Changing a minibinder against an oxidase-family protein, one mutant at a time

The target is a putative pyridoxamine 5'-phosphate oxidase domain-containing protein from Erysipelotrichales, and the binder is an 86-residue minibinder made of four helices.

Target sequence: MDKIYNIYQINSFLFDAKVIHLSVVENNKAKSCPIEMHMYYDHKLMFAIGTDNPLYQSMKTNPHICLTAYRNDRKWFRYTGKAVFENDPRYSQMMIRRCPTLTRYYNNTTGYQLMMFHLEDSSSYIIDEFNNTFRTTI
Starting binder sequence: GLEKLSKEQREEALAEVLNIVRPMPGEEQEEEIEEVLEKYGVSAKDLREYAREELREAEDDPELRRDLRRAIRALARAERRIRRRQ

Predicted structure:
């Protein structure tokens, strides 16, 4: 009876929610911003942040983050763990392949890069409007 | 075992197909889907049938149902494209 959300269901959930809220710790204080890009690729659920975003440096200093996403049916996703940035340029290239307009913001002229990351040592849940928690396979 | 491994591969392949089939600028559906199928070693027919099974089980999630229908249609097109080359 208990629903378990698998990786394609979480990927679909995030597409439907559209906006992902990133929370970081900077100088022992919470900071947060919206991010929009995710994909399931190379056996990892991945997210994107640009080097133009001040929270990128916060994540480099303290990688312990939380990601949340809220869907219009009042269910939400919580994903907490250690951010690990991808060194291989294939990952940002794949994200740009899906959204080519990103090259307007991330190019040699602006000097900004799109950085891809996944979480390790992590936990993830779907929560409904009654605070029931549902496990995920991620 | 073997069923679990195959199910995981199908779940991952379907997750990557969903990256492709949602409406985004610069859609490249059939070619990218073929790359995913090759990567996971699954046929378009098998993944489409799996997506159909998942669609039947997603009665209470209209957004997921929409994404699954898109995947099913895109997989059918990819299957026809592959057959024409063979």
């Amino acid at each position: 009876m208990d629903k378990i959300y698998n990786i394609y269901q979480i990927n679909s959930f995030l597409f439907d929610a559209k906006v992902i809220h990133l929370s970081v710790v900077e100088n022992n204080k919470a900071k947060s911003c919206p991010i929009e890009m995710h994909m399931y690729y190379d056996h990892k659920l991945m997210f994107a942040i640009g080097t133009d975003n001040p929270l990128y440096q916060s994540m480099k200093t303290n990688p312990h983050i939380c990601l949340t996403a809220y869907r219009n049916d009042r269910k939400w996703f919580r994903y907490t763990g250690k951010a690990v940035f991808e060194n291989d340029p294939r990952y940002s290239q794949m994200m740009i392949r899906r959204c080519p307009t990103l090259t307007r913001y991330y190019n040699n002229t602006t000097g900004y890069q799109l950085m891809m990351f996944h979480l390790e040592d992590s936990s993830s849940y779907i929560i409904d409007e009654f605070n029931n928690t549902f496990r995920t396979t991620i | 075992g073997l069923e679990k491994l195959s199910k995981e591969q199908r779940e991952e392949a379907l997750a990557e197909v969903l990256n492709i089939v949602r409406p985004m600028p610069g859609e490249e559906q059939e070619e990218e889907i073929e790359e995913v199928l090759e990567k996971y070693g699954v046929s378009a027919k098998d993944l489409r049938e799996y997506a159909r099974e998942e669609l039947r089980e997603a009665e209470d999630d209209p957004e997921l149902r929409r994404d699954l229908r898109r995947a099913i249609r895109a997989l059918a097109r990819a299957e026809r494209r592959i057959r024409r080359r063979q």

The binder sits on a patch of the target with three kinds of surface. An early helix offers I7, Y8, N11, F15 and the acidic D16. Nearby strands and a loop add M39, Y40, D42 and H43, which are mostly aromatic or polar. A third region is strongly positive, with R97 and R98 on one side and R71 on another. Most of the binder's contacts come from its helix 1, with helices 2, 3 and 4 filling in around it.

Every structure and every change in binding described here is computed by a model scoring predicted interfaces; nothing was measured. Each mutant is compared with the working design, meaning the best one so far, and its changes are kept only if it is predicted to bind better.

The first mutant carries G26L, at the start of helix 2. In silico, G26L should raise affinity for the target by a large margin, so it joins the working design. Neither the old glycine nor the new leucine has a steady contact with the target, so the interface doesn't explain the gain. Glycine is flexible and leucine favors helices, so a steadier binder is one possible reason.

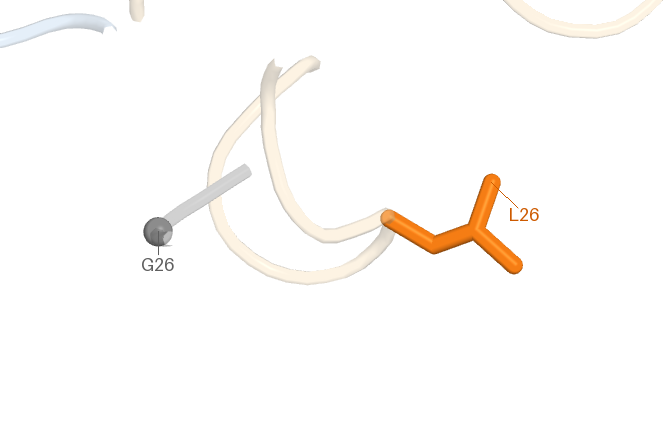
Close-up of G26L, with the old side chain in gray and the new one in orange; no target residue (blue) is close enough to be drawn. Dashes in these pictures mark polar contacts in a single prediction; only those that persist from model to model count as bonds in the text.

The next mutant has M24K, in the loop between helices 1 and 2. With M24K, the overall complex is predicted to be much more loosely bound, and the working design keeps its methionine. M24 rests against the target's R98. K24 hydrogen-bonds to the backbone of R97, but its positive charge also lies close to R98, and that repulsion may be part of the cost.

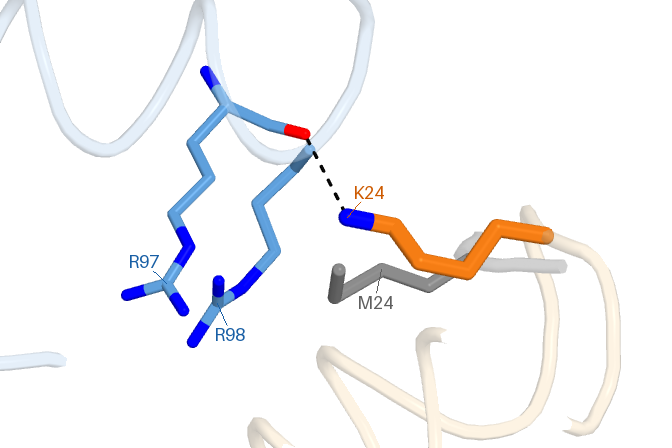
Close-up of M24K beside the target's R97 and R98.

Three helix 1 changes come together in A15V + N19Q + P23K. If the binder is given all three, it will likely bind the target better, and they are carried forward. V15 keeps A15's contacts with I7, Y8 and Y40 but loses a backbone hydrogen bond to N11. Q19 gives up N19's bonds to N11 and to the backbone of H38 and Y40, and gains one to R98. K23 still touches F15, as the proline did, and reaches C99. The added side-chain bulk may help, but the model can't say which change matters most.

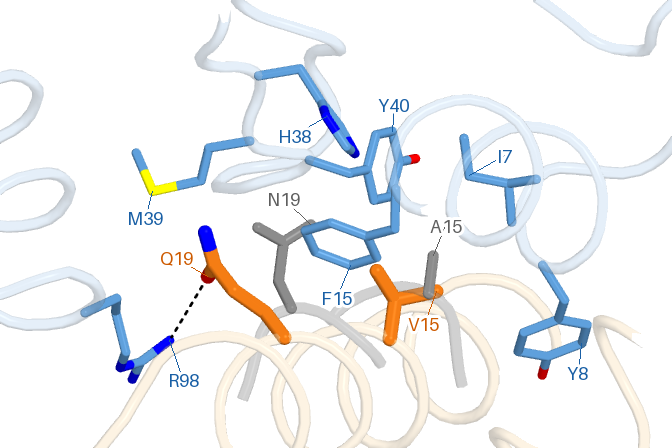
Close-up of A15V and N19Q near the target's I7, Y8, F15, Y40 and R98.

L18K + R22K + E54S alters two helix 1 positions and one in helix 3. The modeled complex suggests that this trio, versus the working design, greatly loosens binding to the target, so none of it is kept. Before the change, L18 sits lightly near Y8, N11 and F15, R22 lies against F15 and pairs with the acidic D16, and E54 lies against Y8. Afterward the model finds no dependable placement for the binder, so there are no new contacts to read. A charged lysine in place of greasy L18 may hurt, but the three effects can't be separated.

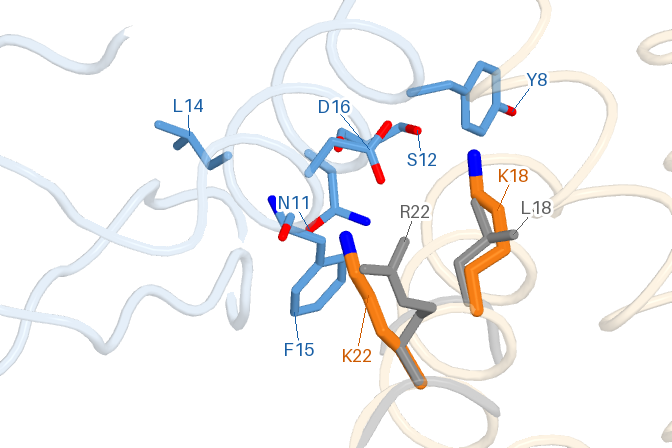
Close-up of L18K and R22K, laid onto the earlier design's pose, near the target's Y8, N11, F15 and D16.

E32S is a single change in helix 2. In silico, E32S should lower affinity for the target, and E32 stays. The glutamate forms salt bridges with both R97 and R98, while the serine has no steady contact with the target. Losing a negative charge beside two arginines is a likely reason.

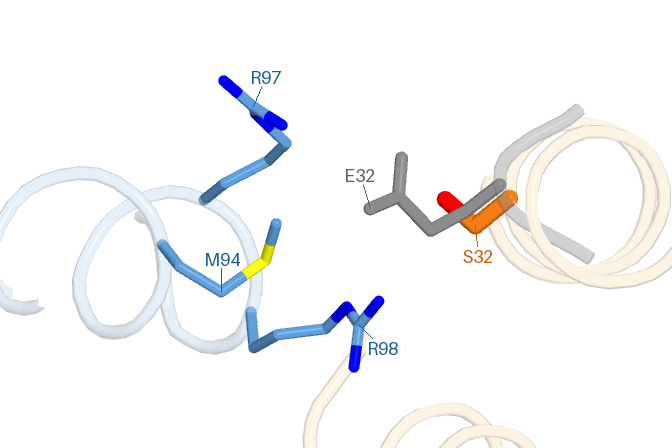
Close-up of E32S near the target's M94, R97 and R98.

E54D shortens an acidic side chain in helix 3 without changing its charge. With E54D, the overall complex is predicted to be more loosely bound, so the glutamate remains. D54 still touches Y8 and even gains a hydrogen bond to it. Meanwhile, the binder's Y50 loses its own bond to Y8, and R22 loses one to the backbone of F15. Those losses may outweigh the gain, though the contacts give only a partial account.

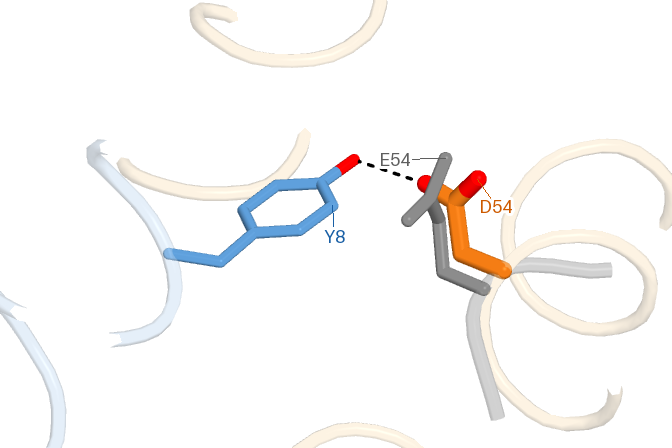
Close-up of E54D beside the target's Y8.

L14I + E35Q + E54A touches helices 1, 2 and 3. If the binder is given these changes, it will likely bind the target about as well as before, and the working design is left alone. I14 and A54 both stay against Y8, as L14 and E54 did. Q35 gives up a salt bridge with R97 and now only grazes it, and Y50 again loses its bond to Y8. Small gains and losses may be canceling out, but the contacts don't show how.

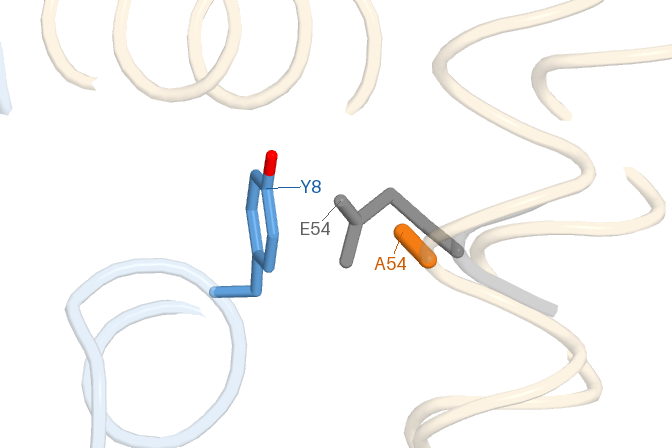
Close-up of E54A beside the target's Y8.

M24K returns, this time in a binder that already has V15, Q19 and K23. The modeled complex suggests that M24K, versus the working design, tightens binding to the target, and it is carried forward. K24 again hydrogen-bonds to the backbone of R97, but now it isn't listed as crowding R98. That may be why the same change fares differently here: its value depends on its surroundings.

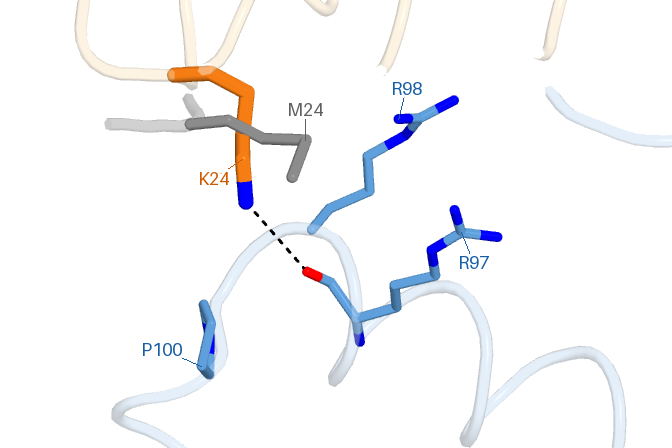
Close-up of M24K near the target's R97, R98 and P100.

Q9E + E31R + A78V spreads changes over helices 1, 2 and 4. In silico, the trio should lower affinity for the target substantially, and it is dropped. Q9 has only a slight contact with H43, and E31 and A78 have none that is steady. The model finds no reliable pose for the mutant, and the earlier contacts don't explain so large a loss.

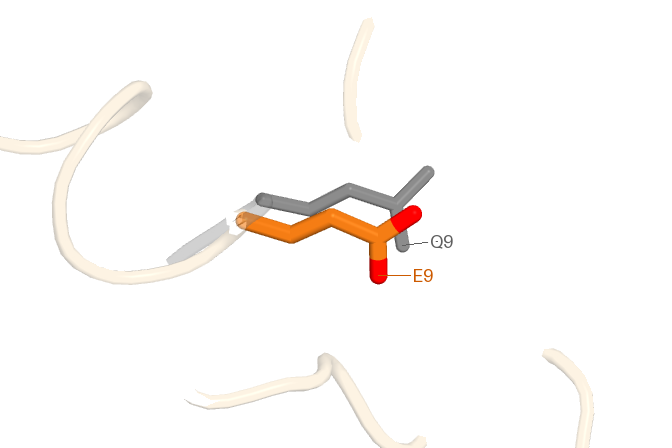
Close-up of Q9E, with no target residue close enough to be drawn.

P25A changes the loop residue just before helix 2. With P25A, the overall complex is predicted to be much more loosely bound, so the proline stays. Position 25 has no steady contact with the target before or after. Elsewhere, Q19 loses its bond to N11 and R66 its salt bridge with D16. Proline is rigid, so alanine may loosen the loop and shift the helices, though that is only an inference.

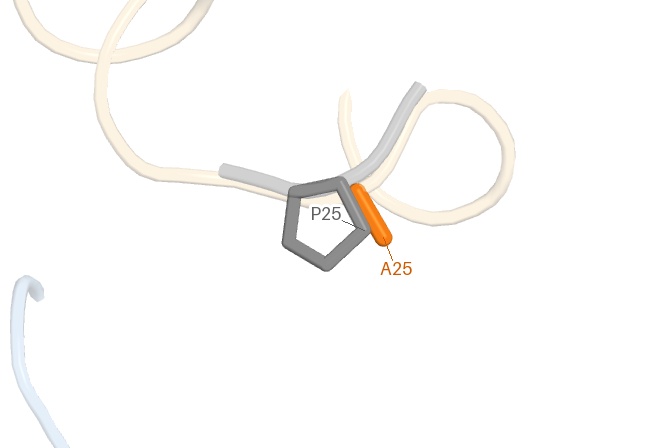
Close-up of P25A, with no target residue close enough to be drawn.

Q9E + P25A + A78V combines that loop change with two already seen together. If the binder is given all three, it will likely bind the target worse, and the working design is unchanged. E9 loses Q9's slight contact with H43, while positions 25 and 78 touch nothing steadily in either version. E32 gains a contact with R97. None of this explains the drop.

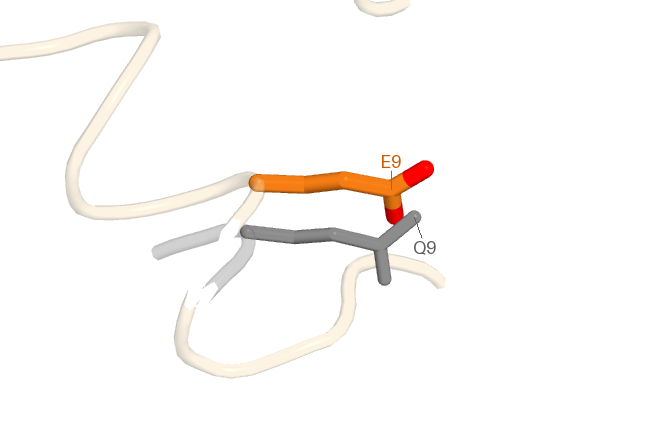
Close-up of Q9E, with no target residue close enough to be drawn.

L14N swaps a greasy side chain for a polar one in helix 1. The modeled complex suggests that L14N, versus the working design, greatly loosens binding to the target, and L14 is kept. The leucine lies against the aromatic ring of Y8. With asparagine, the model no longer gives a trustworthy pose. A polar group is probably a poor partner for that ring.

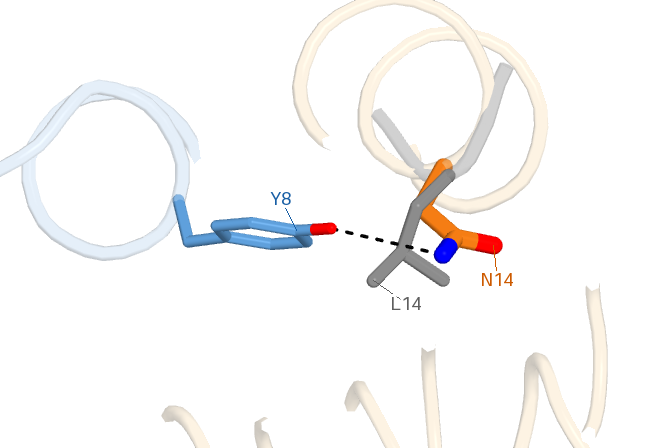
Close-up of L14N beside the target's Y8.

L64F puts a larger, aromatic side chain in helix 4. In silico, L64F should lower affinity for the target by a large margin, so the leucine remains. L64 also lies against Y8, and here too the mutant has no dependable pose. Phenylalanine is just as greasy but bulkier, so there may be no room for it.

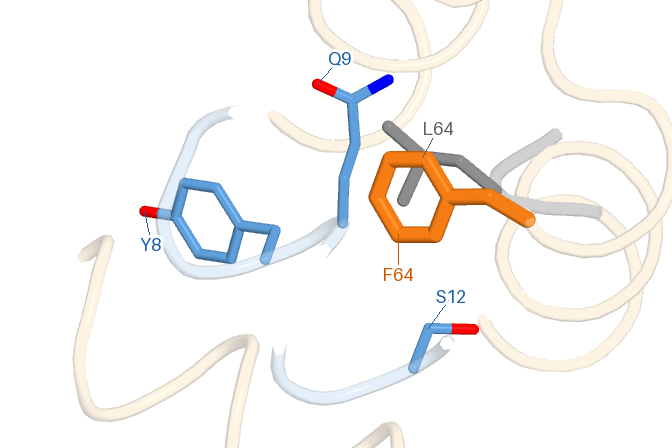
Close-up of L64F near the target's Y8, Q9 and S12.

R10F + V15L + E35Q makes two changes in helix 1 and one in helix 2. With these changes, the overall complex is predicted to be far more loosely bound, and all three are dropped. F10 loses R10's faint contact with Y8. L15 keeps V15's neighbors I7, Y8 and Y40 and adds N11. Q35 trades a salt bridge with R97 for a hydrogen bond. Elsewhere, Q19 loses its bond to N11. These mixed contacts don't account for the size of the loss.

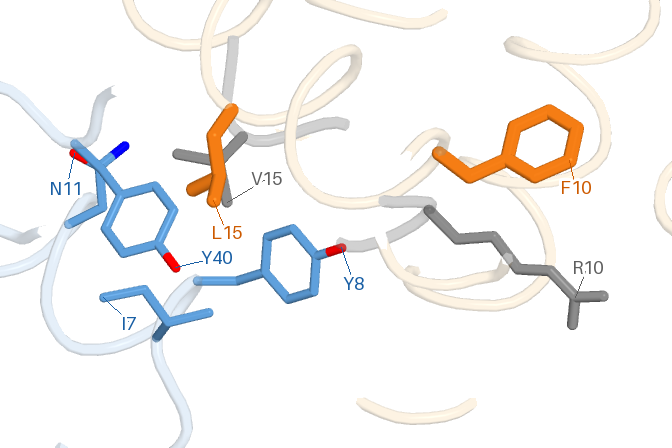
Close-up of R10F and V15L near the target's I7, Y8, N11 and Y40.

E12P places a proline in helix 1. If the binder is given E12P, it will likely bind the target worse, so E12 stays. The glutamate hydrogen-bonds to H43 and to the backbone of D42 and H43. The proline only touches Y40 and H43, since its side chain can't form hydrogen bonds. Losing those bonds is a likely reason.

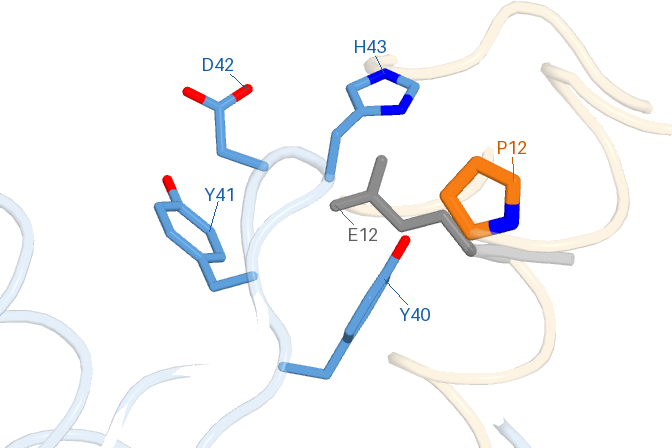
Close-up of E12P near the target's Y40, Y41, D42 and H43.

Y50R exchanges an aromatic residue in helix 3 for a positive one. The modeled complex suggests that Y50R, versus the working design, greatly loosens binding to the target, and the tyrosine is kept. Y50 hydrogen-bonds to Y8, whereas R50 has only a glancing contact with it. The binder's D61 also loses its bond to the target's Q9. Losing the polar link to Y8 may contribute.

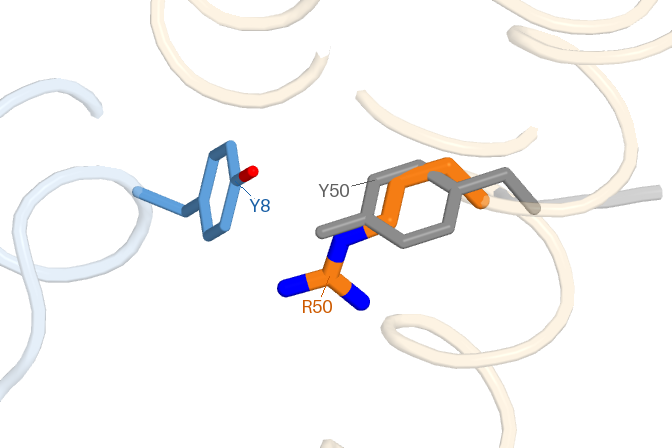
Close-up of Y50R beside the target's Y8.

E11D + E35D + E54D shortens three acids, one each in helices 1, 2 and 3. In silico, the trio should lower affinity for the target strongly, so the glutamates stay. E11 and E54 lie against Y8, and E35 pairs with R97. The mutant has no reliable pose. The charges are unchanged, so shorter reach is a plausible cause, but the three can't be told apart.

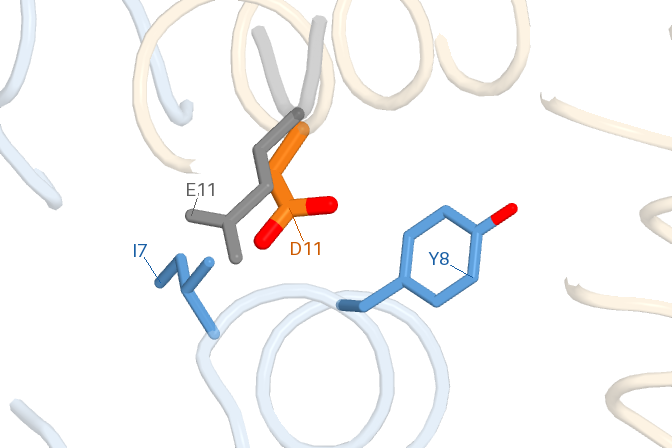
Close-up of E11D near the target's I7 and Y8.

R22M removes a positive charge from helix 1. With R22M, the overall complex is predicted to be much more loosely bound, and the arginine remains. M22 still lies against F15, but R22's salt bridge with D16 is gone. The binder's acidic E63 also ends up close to D16. Losing the positive partner for D16 is the likely reason.

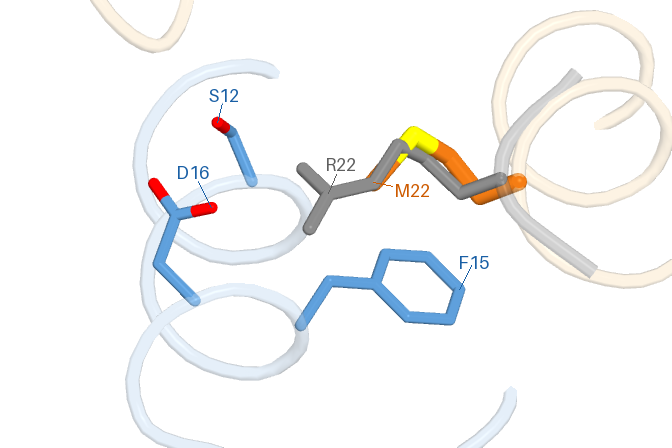
Close-up of R22M near the target's S12, F15 and D16.

E11D + E12R + K39R changes two neighbors in helix 1 and one residue in helix 2. If the binder is given these changes, it will likely bind the target much worse, so the working design stands. D11 still touches Y8 and adds N6. R12 bonds to Y40 and H43 but loses E12's bonds to the backbone of D42 and H43. R39 touches Y41 but brings its positive charge near R98. That repulsion and the lost bonds may both count, and no single change can be blamed.

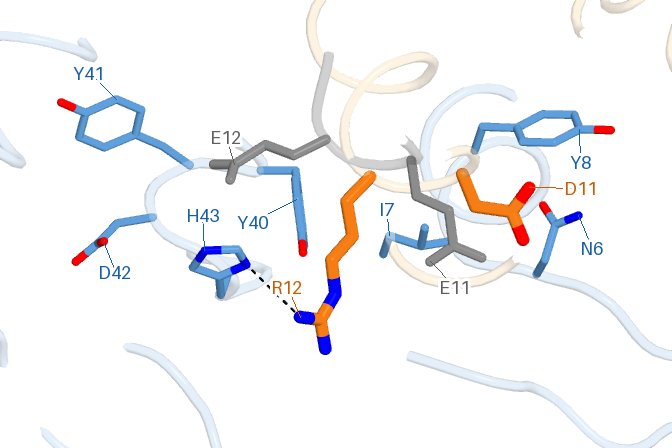
Close-up of E11D and E12R near the target's N6, Y8, Y40, D42 and H43.

The best design overall is therefore the start plus G26L, A15V, N19Q, P23K and M24K, and it is predicted to bind far better than the start.

Final binder sequence: GLEKLSKEQREEALVEVLQIVRKKPLEEQEEEIEEVLEKYGVSAKDLREYAREELREAEDDPELRRDLRRAIRALARAERRIRRRQ

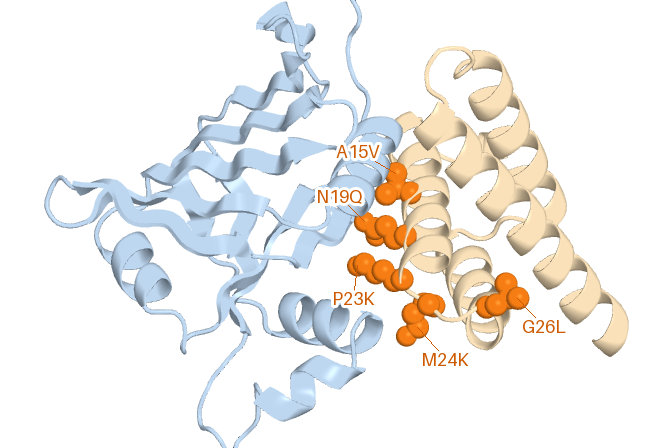
The whole final complex, with the target in pale blue, the binder in pale orange and the side chains that differ from the start as orange spheres.

What does this target want from a binder? Around Y8, the predictions favor leucine at 14 and 64 and tyrosine at 50. Asparagine at 14, phenylalanine at 64 and arginine at 50 each fare far worse alone, while isoleucine at 14 appears only in a mixed mutant that comes out even. Position 54 is less clear: aspartate is worse alone, yet alanine is tolerated in that same mixture.

Near D16, arginine at 22 is favored, because methionine keeps the contact with F15 but loses the charge pair. Near D42 and H43, glutamate at 12 is favored over proline, and arginine there fares badly in company.

The R97 and R98 region generally suits negative side chains. Serine at 32 is worse, though that was seen before M24K was in place. Glutamine at 35 gives no clear verdict, since its two mixtures end differently. Lysine at 24 can work by bonding to the backbone of R97, but only in the right surroundings.

Not everything happens at the interface. Leucine at 26 and proline at 25 are favored without touching the target steadily, so the loop and the start of helix 2 deserve care. Avoid polar swaps at the greasy contacts with Y8, the loss of charges that pair with the target, and the assumption that a change will behave the same way in every background.